# Editing a minibinder against an Ig-like domain-containing protein

Our target was an Ig-like domain-containing protein from Micromonosporaceae.

Target sequence: MTTWAEFIDAEIPQPATITVEAFAGAGAHGPVYSAAVQVTDCVVDDTSRLVRVQTQDAAGSEKVSKTTVLCPPGTSAPAGSRVTLPSGRVTRVLVVAELDDHGLDLPSHVELSLE

Starting minibinder sequence: SLSGEERFIIKNRMLRLAEELAESEEDFEELKEIIKEVVENAEGNMEEVLERLERKFEEFLRRREERN

Predicted structure:
Amino acid sequence: MTTWAEFIDAEIPQPATITVEAFAGAGAHGPVYSAAVQVTDCVVDDTSRLVRVQTQDAAGSEKVSKTTVLCPPGTSAPAGSRVTLPSGRVTRVLVVAELDDHGLDLPSHVELSLE
Amino acid sequence: SLSGEERFIIKNRMLRLAEELAESEEDFEELKEIIKEVVENAEGNMEEVLERLERKFEEFLRRREERN
């Protein structure tokens, strides 16, 4: 089983670094964020797709995710977190998924679907 | 022609789609085999490979629809 670190070292010549300001709750003047943390060894996929976002009414809603970032296992970026991409674009996390190998020889990682 | 990064992105994206489209474990395994075959034999750029994969997924869906 290949680890994320081994995959990055072998296959990704210039890994991306993102900045994550983890969502810490709603405040009187909008979202509250934790201190910014740089997450290295990421892969950025700028492809739009529809994602289903869980809402309080349990029906959920579909939103457009313009960018997906594939991050090392253990990356913490709850839905609502603010992310700054290598391009400088500032966006937010719609969906977080922890992913394992599905028989396609893919290393375990964290997937962030960004607005 | 495809880099390791491109192969990973293609596999990951198409796997997400296969999970959404599959109605059974058999569907999922068949869709995964399509991904493996196209990526292993890939010629052309990432966009051309993705287009080929999307076409093969659409063909799979049409065959499944005809069985019902």

Every structure and binding outcome here was predicted by computation, and none was measured.

## Round 1: glycine 4 to lysine

We began in the binder's first helix, with glycine 4 to lysine. The starting design, our current lead, had no reliable placement on the target, so Gly4 had no contacts to assign. Once the edit was made, the predicted interaction was undermined. The variant could not be placed reliably either, leaving no structural explanation, and Gly4 stayed.

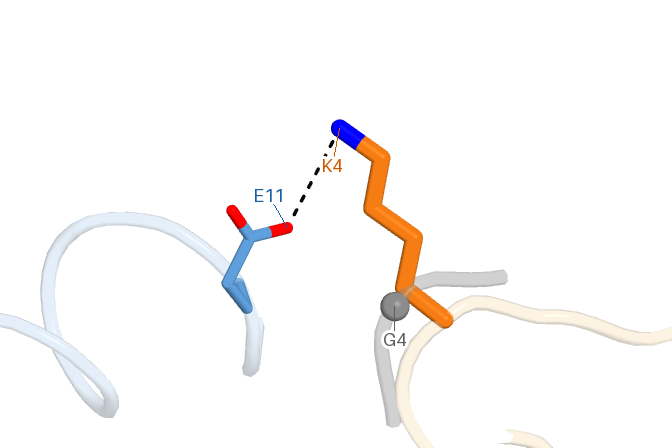
Glycine 4 to lysine, with the old residue in gray, the new one in orange and the target's Glu11 in blue. In every panel, a dashed line is a polar contact in that particular model; the description keeps to bonds found in a majority of the models.

## Round 2: phenylalanine 8 to leucine

One helical turn along came phenylalanine 8 to leucine, again with no trustworthy contacts for the old residue. As a result of this edit, predicted affinity was gained. The binder now took up a defined position, with Leu8 nestled against the target's Trp4, Phe7, Val43, Leu70 and Leu106. That hydrophobic pocket probably accommodated a branched aliphatic side chain more easily than a rigid ring. This design became the current lead.

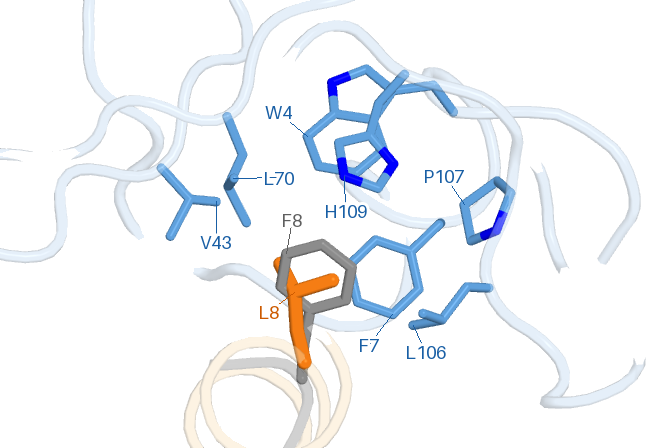
Phenylalanine 8 to leucine, among the target's Trp4, Phe7, Val43, Leu70 and Leu106.

## Round 3: leucine 8 to tyrosine

Leucine 8 to tyrosine replaced the side chain occupying that same pocket. In comparison to the current lead, the tyrosine variant showed a large loss of predicted affinity. No dependable binding arrangement remained. Like phenylalanine, tyrosine may have been too bulky, and its hydroxyl would be costly to bury without a partner. Leu8 was kept.

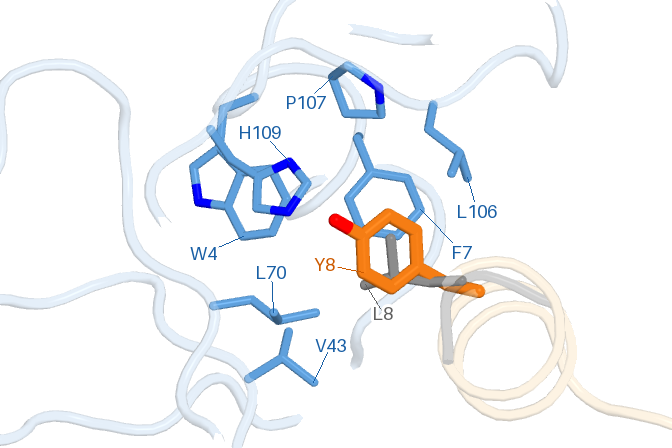
Leucine 8 to tyrosine, with the target's Trp4, Phe7, Val43, Leu70 and Leu106.

## Round 4: lysine 32 to alanine

Over in the binder's second helix, the edit was lysine 32 to alanine. Lys32 had rested on the target's His102 and hydrogen-bonded to its backbone. In the model, this rendered the binder no more or less sticky, and the edit was not kept. Ala32 only grazed the target's Leu104, so the lost hydrogen bond apparently contributed little, perhaps because water could replace it.

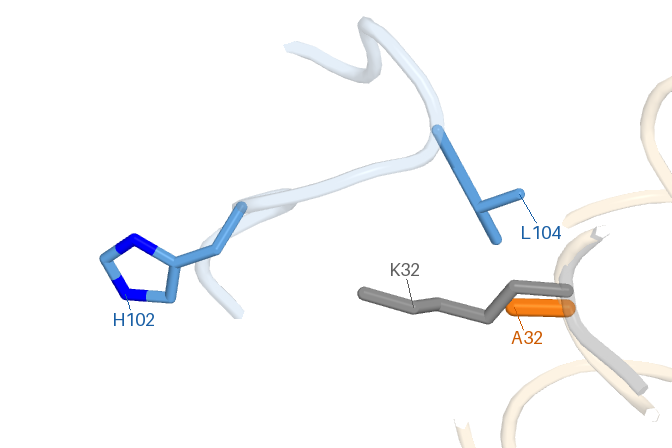
Lysine 32 to alanine, beside the target's His102 and Leu104.

## Round 5: arginine 13 to tyrosine

Back in the first helix came arginine 13 to tyrosine. Arg13 had formed a salt bridge with the target's Asp45 and had both touched and hydrogen-bonded to its Thr47. Once tyrosine was introduced, the computed interaction persisted essentially unaltered, and Arg13 stayed. Tyr13 leaned on the target's Arg49, while the binder's Asn12 lost its hydrogen bond to the target's Glu111. Either the new packing offset the missing polar contacts, or those contacts were worth little.

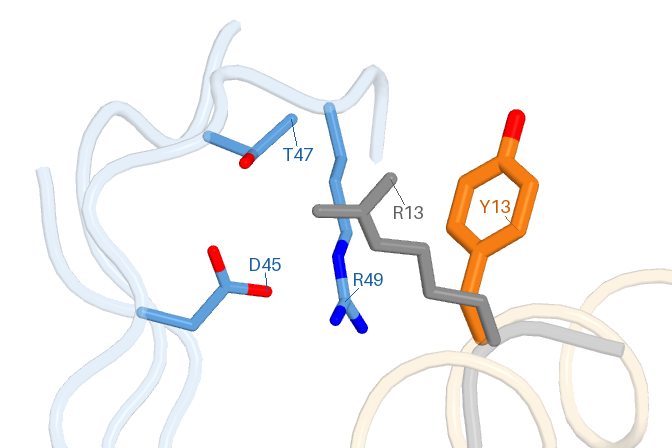
Arginine 13 to tyrosine, near the target's Asp45, Thr47 and Arg49.

## Round 6: arginine 7 to asparagine

Arginine 7 to asparagine changed a first-helix residue that had made a salt bridge with the target's Glu11. The change did not appreciably alter the binder's predicted affinity and was set aside. The shorter, neutral Asn7 found no lasting partner on the target. The bridge therefore seemed dispensable, as ion pairs exposed to water often are.

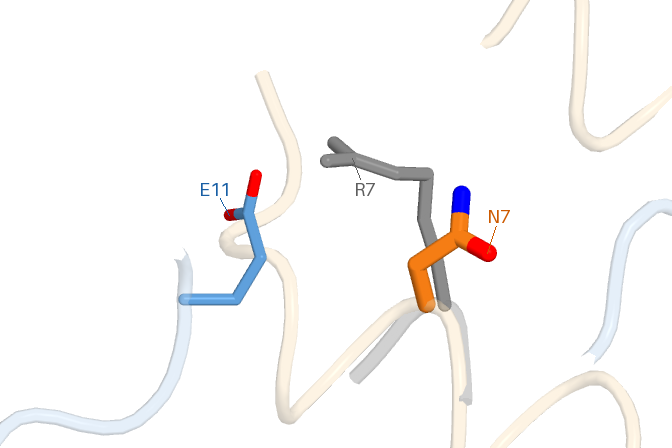
Arginine 7 to asparagine, with the target's Glu11.

## Round 7: glutamate 5 to tyrosine

Near the start of the same helix came glutamate 5 to tyrosine. Despite its charge, Glu5 had lain against the target's hydrophobic Ile12 and Val43. With the edit made, the modelled interaction was undermined, so Glu5 remained. The variant had no convincing placement to inspect. Possibly glutamate's slim, flexible stem fitted where an aromatic ring could not.

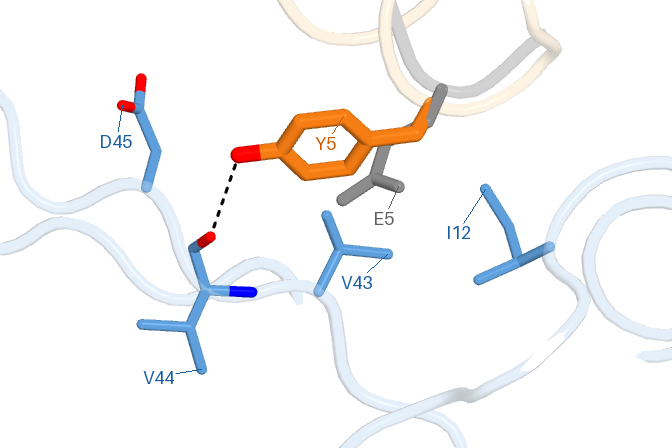
Glutamate 5 to tyrosine, by the target's Ile12, Val43, Val44 and Asp45.

## Round 8: leucine 8 to tryptophan

Leucine 8 to tryptophan took us back to the pocket, where Leu8 touched the target's aromatic Trp4 and Phe7 and aliphatic Val43, Leu70 and Leu106. As a result of the edit, much predicted affinity was lost, and Leu8 stayed. The binder no longer settled into a credible position. Alongside phenylalanine and tyrosine, this suggested that hydrophobicity could not make up for the wrong size and shape.

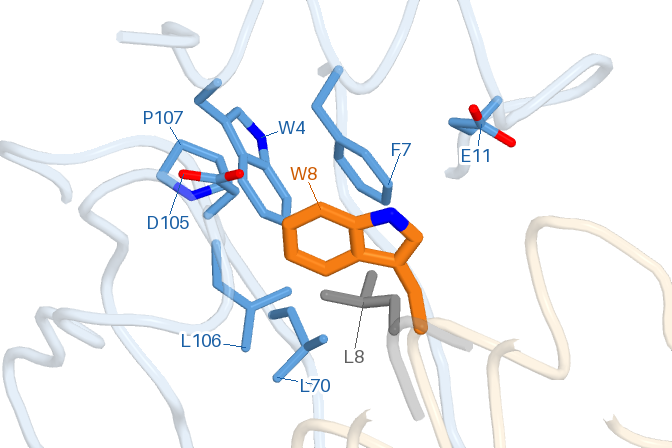
Leucine 8 to tryptophan, with target residues including Trp4, Phe7, Glu11, Leu70 and Leu106.

## Round 9: leucine 8 to arginine

What about a flexible, charged side chain among those same hydrophobic neighbours? The edit was leucine 8 to arginine. Compared with the current lead, this binder showed a steep loss of computed affinity and was dropped. Its location on the target became uncertain. The likely trouble was arginine's length, together with the cost of stripping water from its charge in a nonpolar pocket.

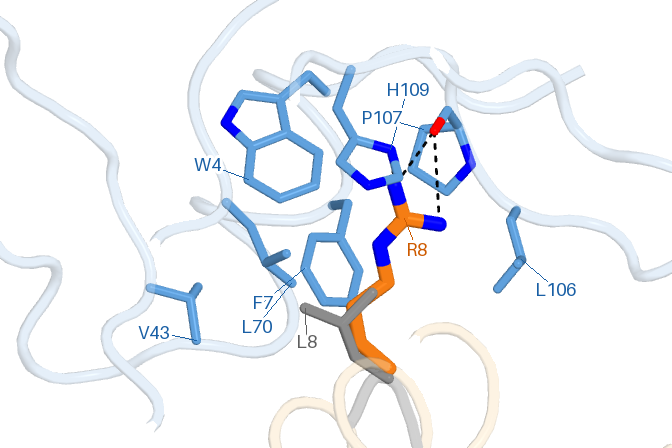
Leucine 8 to arginine, with the target's Trp4, Phe7, Val43, Leu70 and Leu106.

## Round 10: glutamate 19 to methionine

Farther down the first helix came glutamate 19 to methionine, where Glu19 had only brushed the target's His102. In this round, the edit left the binder's predicted stickiness about the same and was not carried forward. Met19 made fuller contact with His102, but that extra packing, probably at the rim of the interface, seemed to buy little.

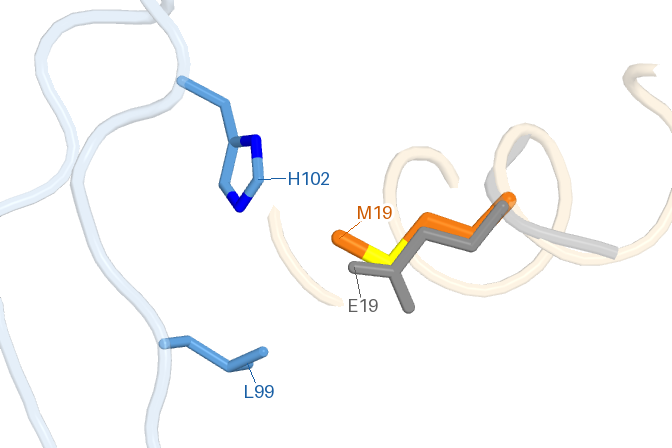
Glutamate 19 to methionine, near the target's Leu99 and His102.

## Round 11: lysine 32 to arginine

Lysine 32 to arginine exchanged one positive side chain for another, where the second helix met the target's His102 and its backbone. Once arginine was introduced, the predicted interaction persisted much as before, so Lys32 stayed. Arg32 kept both the packing and the hydrogen bond, and also reached the target's Leu104. With alanine, lysine and arginine faring alike, this position appeared permissive.

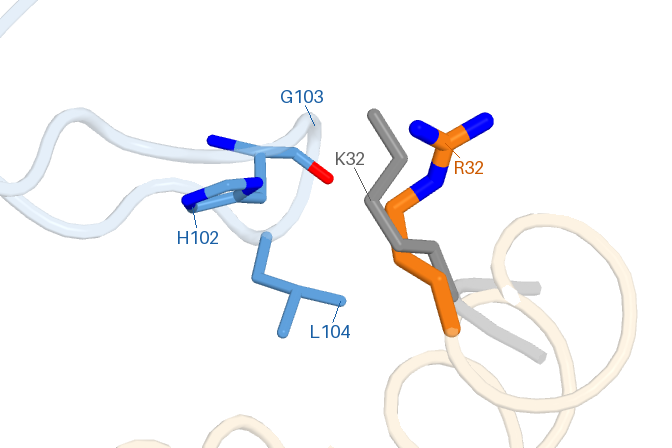
Lysine 32 to arginine, beside the target's His102, Gly103 and Leu104.

## Round 12: isoleucine 9 to glutamate

Next came isoleucine 9 to glutamate, in the first helix, where Ile9 had sat against the target's Asp45. This change sharply decreased the binder's expected affinity, and Ile9 was retained. No reliable complex emerged, so the cause could only be inferred. Glutamate would have put one negative charge beside another while removing hydrophobic surface next to the binder's Leu8.

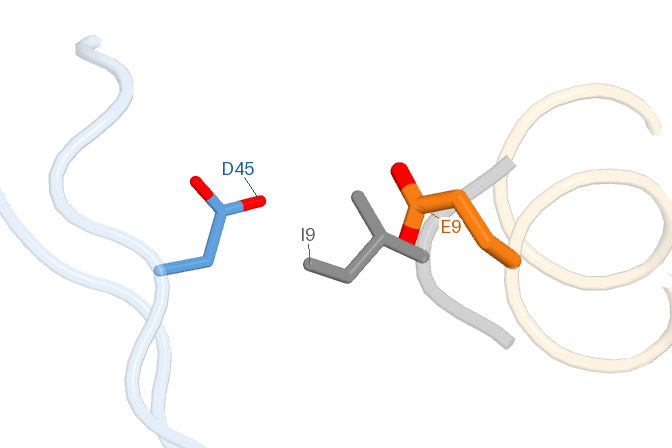
Isoleucine 9 to glutamate, with the target's Asp45.

## Round 13: lysine 36 to threonine

Lysine 36 to threonine altered a second-helix residue that had skimmed the target's Gly103 and Leu104. Once it was made, the predicted interaction was roughly preserved, and the current lead stood. Thr36 kept a faint touch on Leu104. The binder's Phe28 and Lys32 stopped packing against the target's His102, with Lys32 now lying on Leu104. This patch apparently tolerated several similar arrangements.

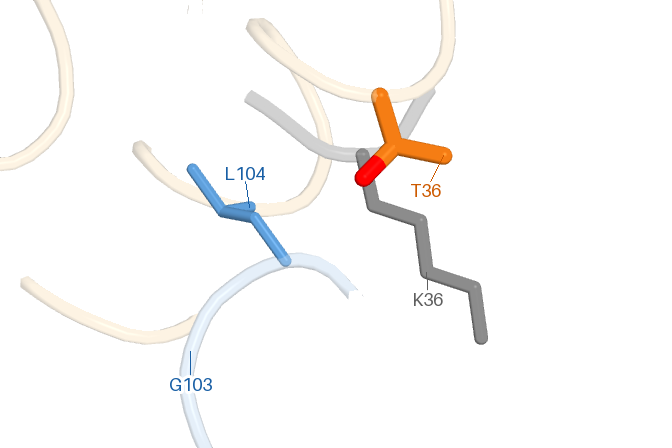
Lysine 36 to threonine, near the target's Gly103 and Leu104.

## Round 14: alanine 42 to proline

Alanine 42 to proline fell in a binder loop, where Ala42 had no consistent contact with the target. As a result of the edit, predicted affinity was neither clearly gained nor lost, and Ala42 stayed. Pro42 also found no partner, although the binder's Phe28 came away from the target's His102. The loop presumably absorbed proline's rigidity without disturbing the contacts that mattered.

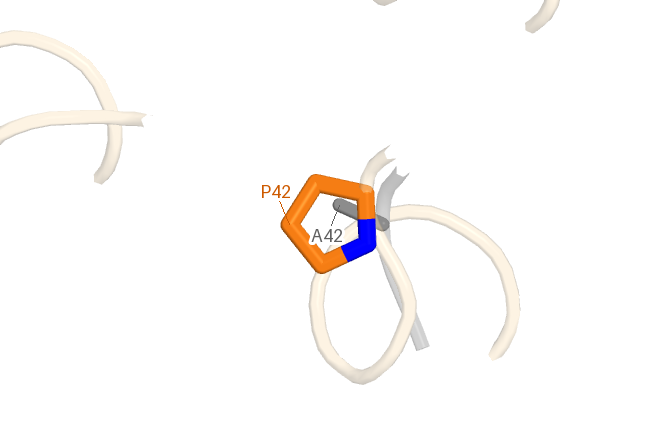
Alanine 42 to proline, with no target residue near enough to be drawn.

## Round 15: asparagine 12 to aspartate

In the middle of the first helix, asparagine 12 to aspartate added a negative charge with little change of shape. Asn12 had touched the target's Leu70 and hydrogen-bonded to its Glu111. In comparison to the current lead, the binder carrying aspartate showed a large gain in predicted affinity, and it took over as the current lead.

Asp12 still touched Leu70, but now formed a salt bridge with the target's Arg49 and a hydrogen bond with its His109. These probably outweighed repulsion from nearby Glu111. The binder's Leu15 also gained contact with the target's Leu99, while the binder's Arg13 left the target's Asp45 and Thr47 to lie against Arg49, despite their like charges.

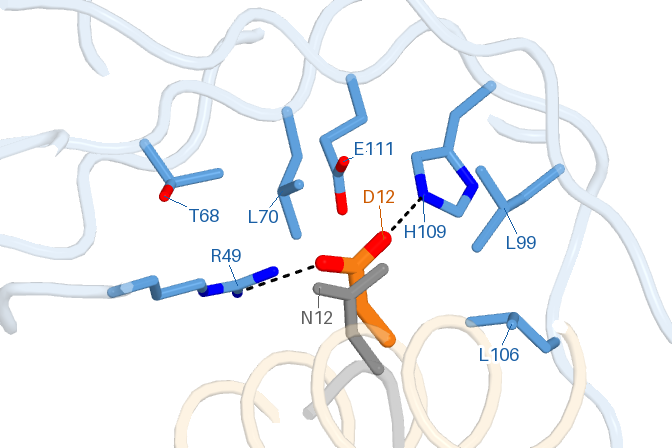
Asparagine 12 to aspartate, among target residues including Arg49, Leu70, His109 and Glu111.

## Round 16: aspartate 12 to serine

Aspartate 12 to serine put a small, neutral side chain where Asp12 had engaged the target's Arg49, Leu70 and His109 and sat close to its acidic Glu111. In the prediction, this rendered the binder far less sticky, so Asp12 stayed.

Ser12 offered only a hydrogen bond to Glu111. The binder's Arg13 returned to the target's Asp45 and Thr47, and the binder's Arg16 lost touch with the target's Ala97. Serine and asparagine both bonded to Glu111 and both trailed aspartate, suggesting that the charge pairing with Arg49 mattered more.

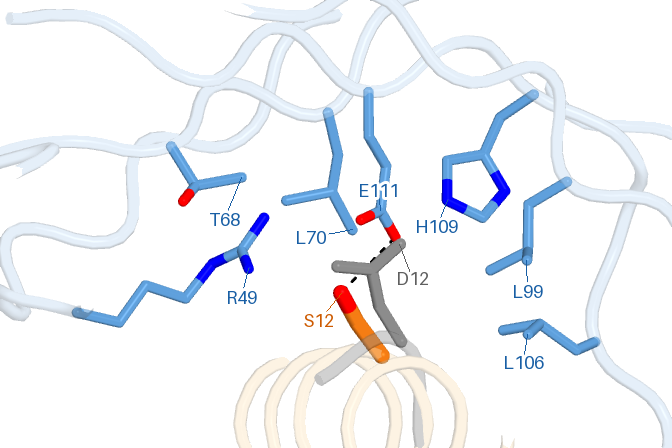
Aspartate 12 to serine, among target residues including Arg49, Leu70, His109 and Glu111.

## Round 17: glutamate 19 to leucine

Glutamate 19 to leucine changed a first-helix residue that, in the current lead, had no persistent target contact. Once leucine was introduced, the modelled interaction weakened greatly, and the edit was discarded.

Leu19 just grazed the target's Leu99. The binder's Leu15 moved off Leu99 onto the target's His102 and Leu104, and the binder's Phe28 also met His102. Meanwhile, the salt bridge between the binder's Lys32 and the target's Asp101 disappeared. That rearrangement may have been responsible, since Leu19's own contact explained little. Methionine had been tolerated here, but before Asp12 arrived, so the effects of side chain and background could not be separated.

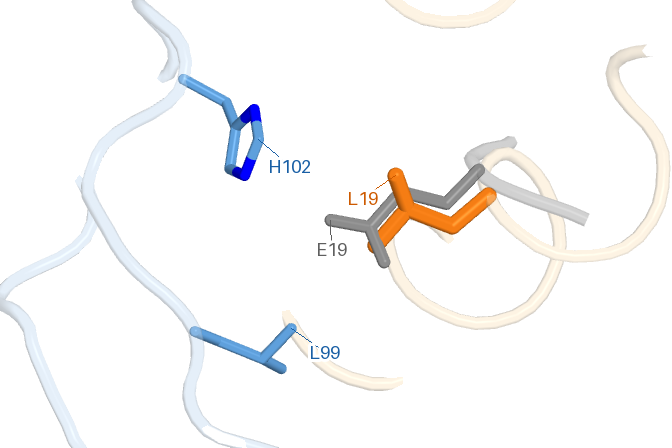
Glutamate 19 to leucine, near the target's Leu99 and His102.

## Round 18: arginine 13 to glutamine

Arginine 13 to glutamine neutralized the first-helix residue lying against the target's positively charged Arg49. The change did not noticeably alter the binder's predicted affinity, and Arg13 was kept. Gln13 still rested on Arg49, now without like charges side by side. That repulsion had presumably cost little, which fitted the earlier tolerance of tyrosine here.

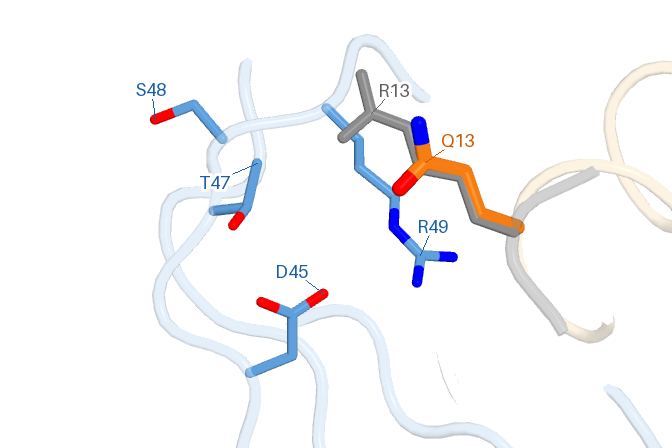
Arginine 13 to glutamine, with the target's Asp45, Thr47, Ser48 and Arg49.

## The final design: phenylalanine 8 to leucine with asparagine 12 to aspartate

The best design overall came from round 15. It carried these two edits, had a confidently modelled interface and was predicted to bind far better than the start.

Final sequence: SLSGEERLIIKDRMLRLAEELAESEEDFEELKEIIKEVVENAEGNMEEVLERLERKFEEFLRRREERN

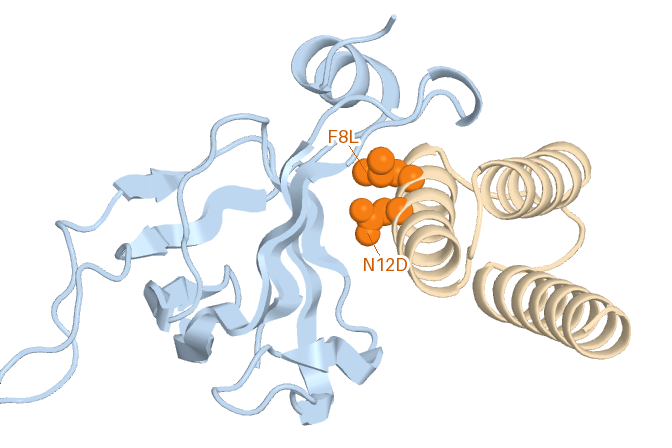
The whole final complex, with the target in pale blue, the binder in pale orange and its edited Leu8 and Asp12 side chains as orange spheres.

So what did this target want? The predictions favored two anchors on the binder's first helix. At position 8, they favored a compact aliphatic side chain, leucine, against the target's Trp4, Phe7, Val43 and Leu70. At position 12, they favored a short acidic one, aspartate, paired with the target's Arg49 and His109.

Around those anchors, they favored keeping the binder's hydrophobic Ile9 against the target's Val43 and Asp45, and its slender Glu5 against the target's Ile12 and Val43. The binder's Lys11 and Ile35 also met the target's Leu104, its Leu15 and Arg16 covered the target's Leu99, and Arg16 formed a salt bridge with the target's Glu111, though these positions were never edited. Binder positions 7, 13, 32, 36 and 42 accepted the replacements tried without clear benefit.

The predictions argued against aromatic rings or arginine at binder position 8, neutral asparagine or serine at 12, glutamate at 9, tyrosine at 5 and, in the backgrounds tested, lysine at 4 and leucine at 19. Above all, they favored a side chain that fitted the target's hydrophobic pocket and a negative charge within reach of its Arg49.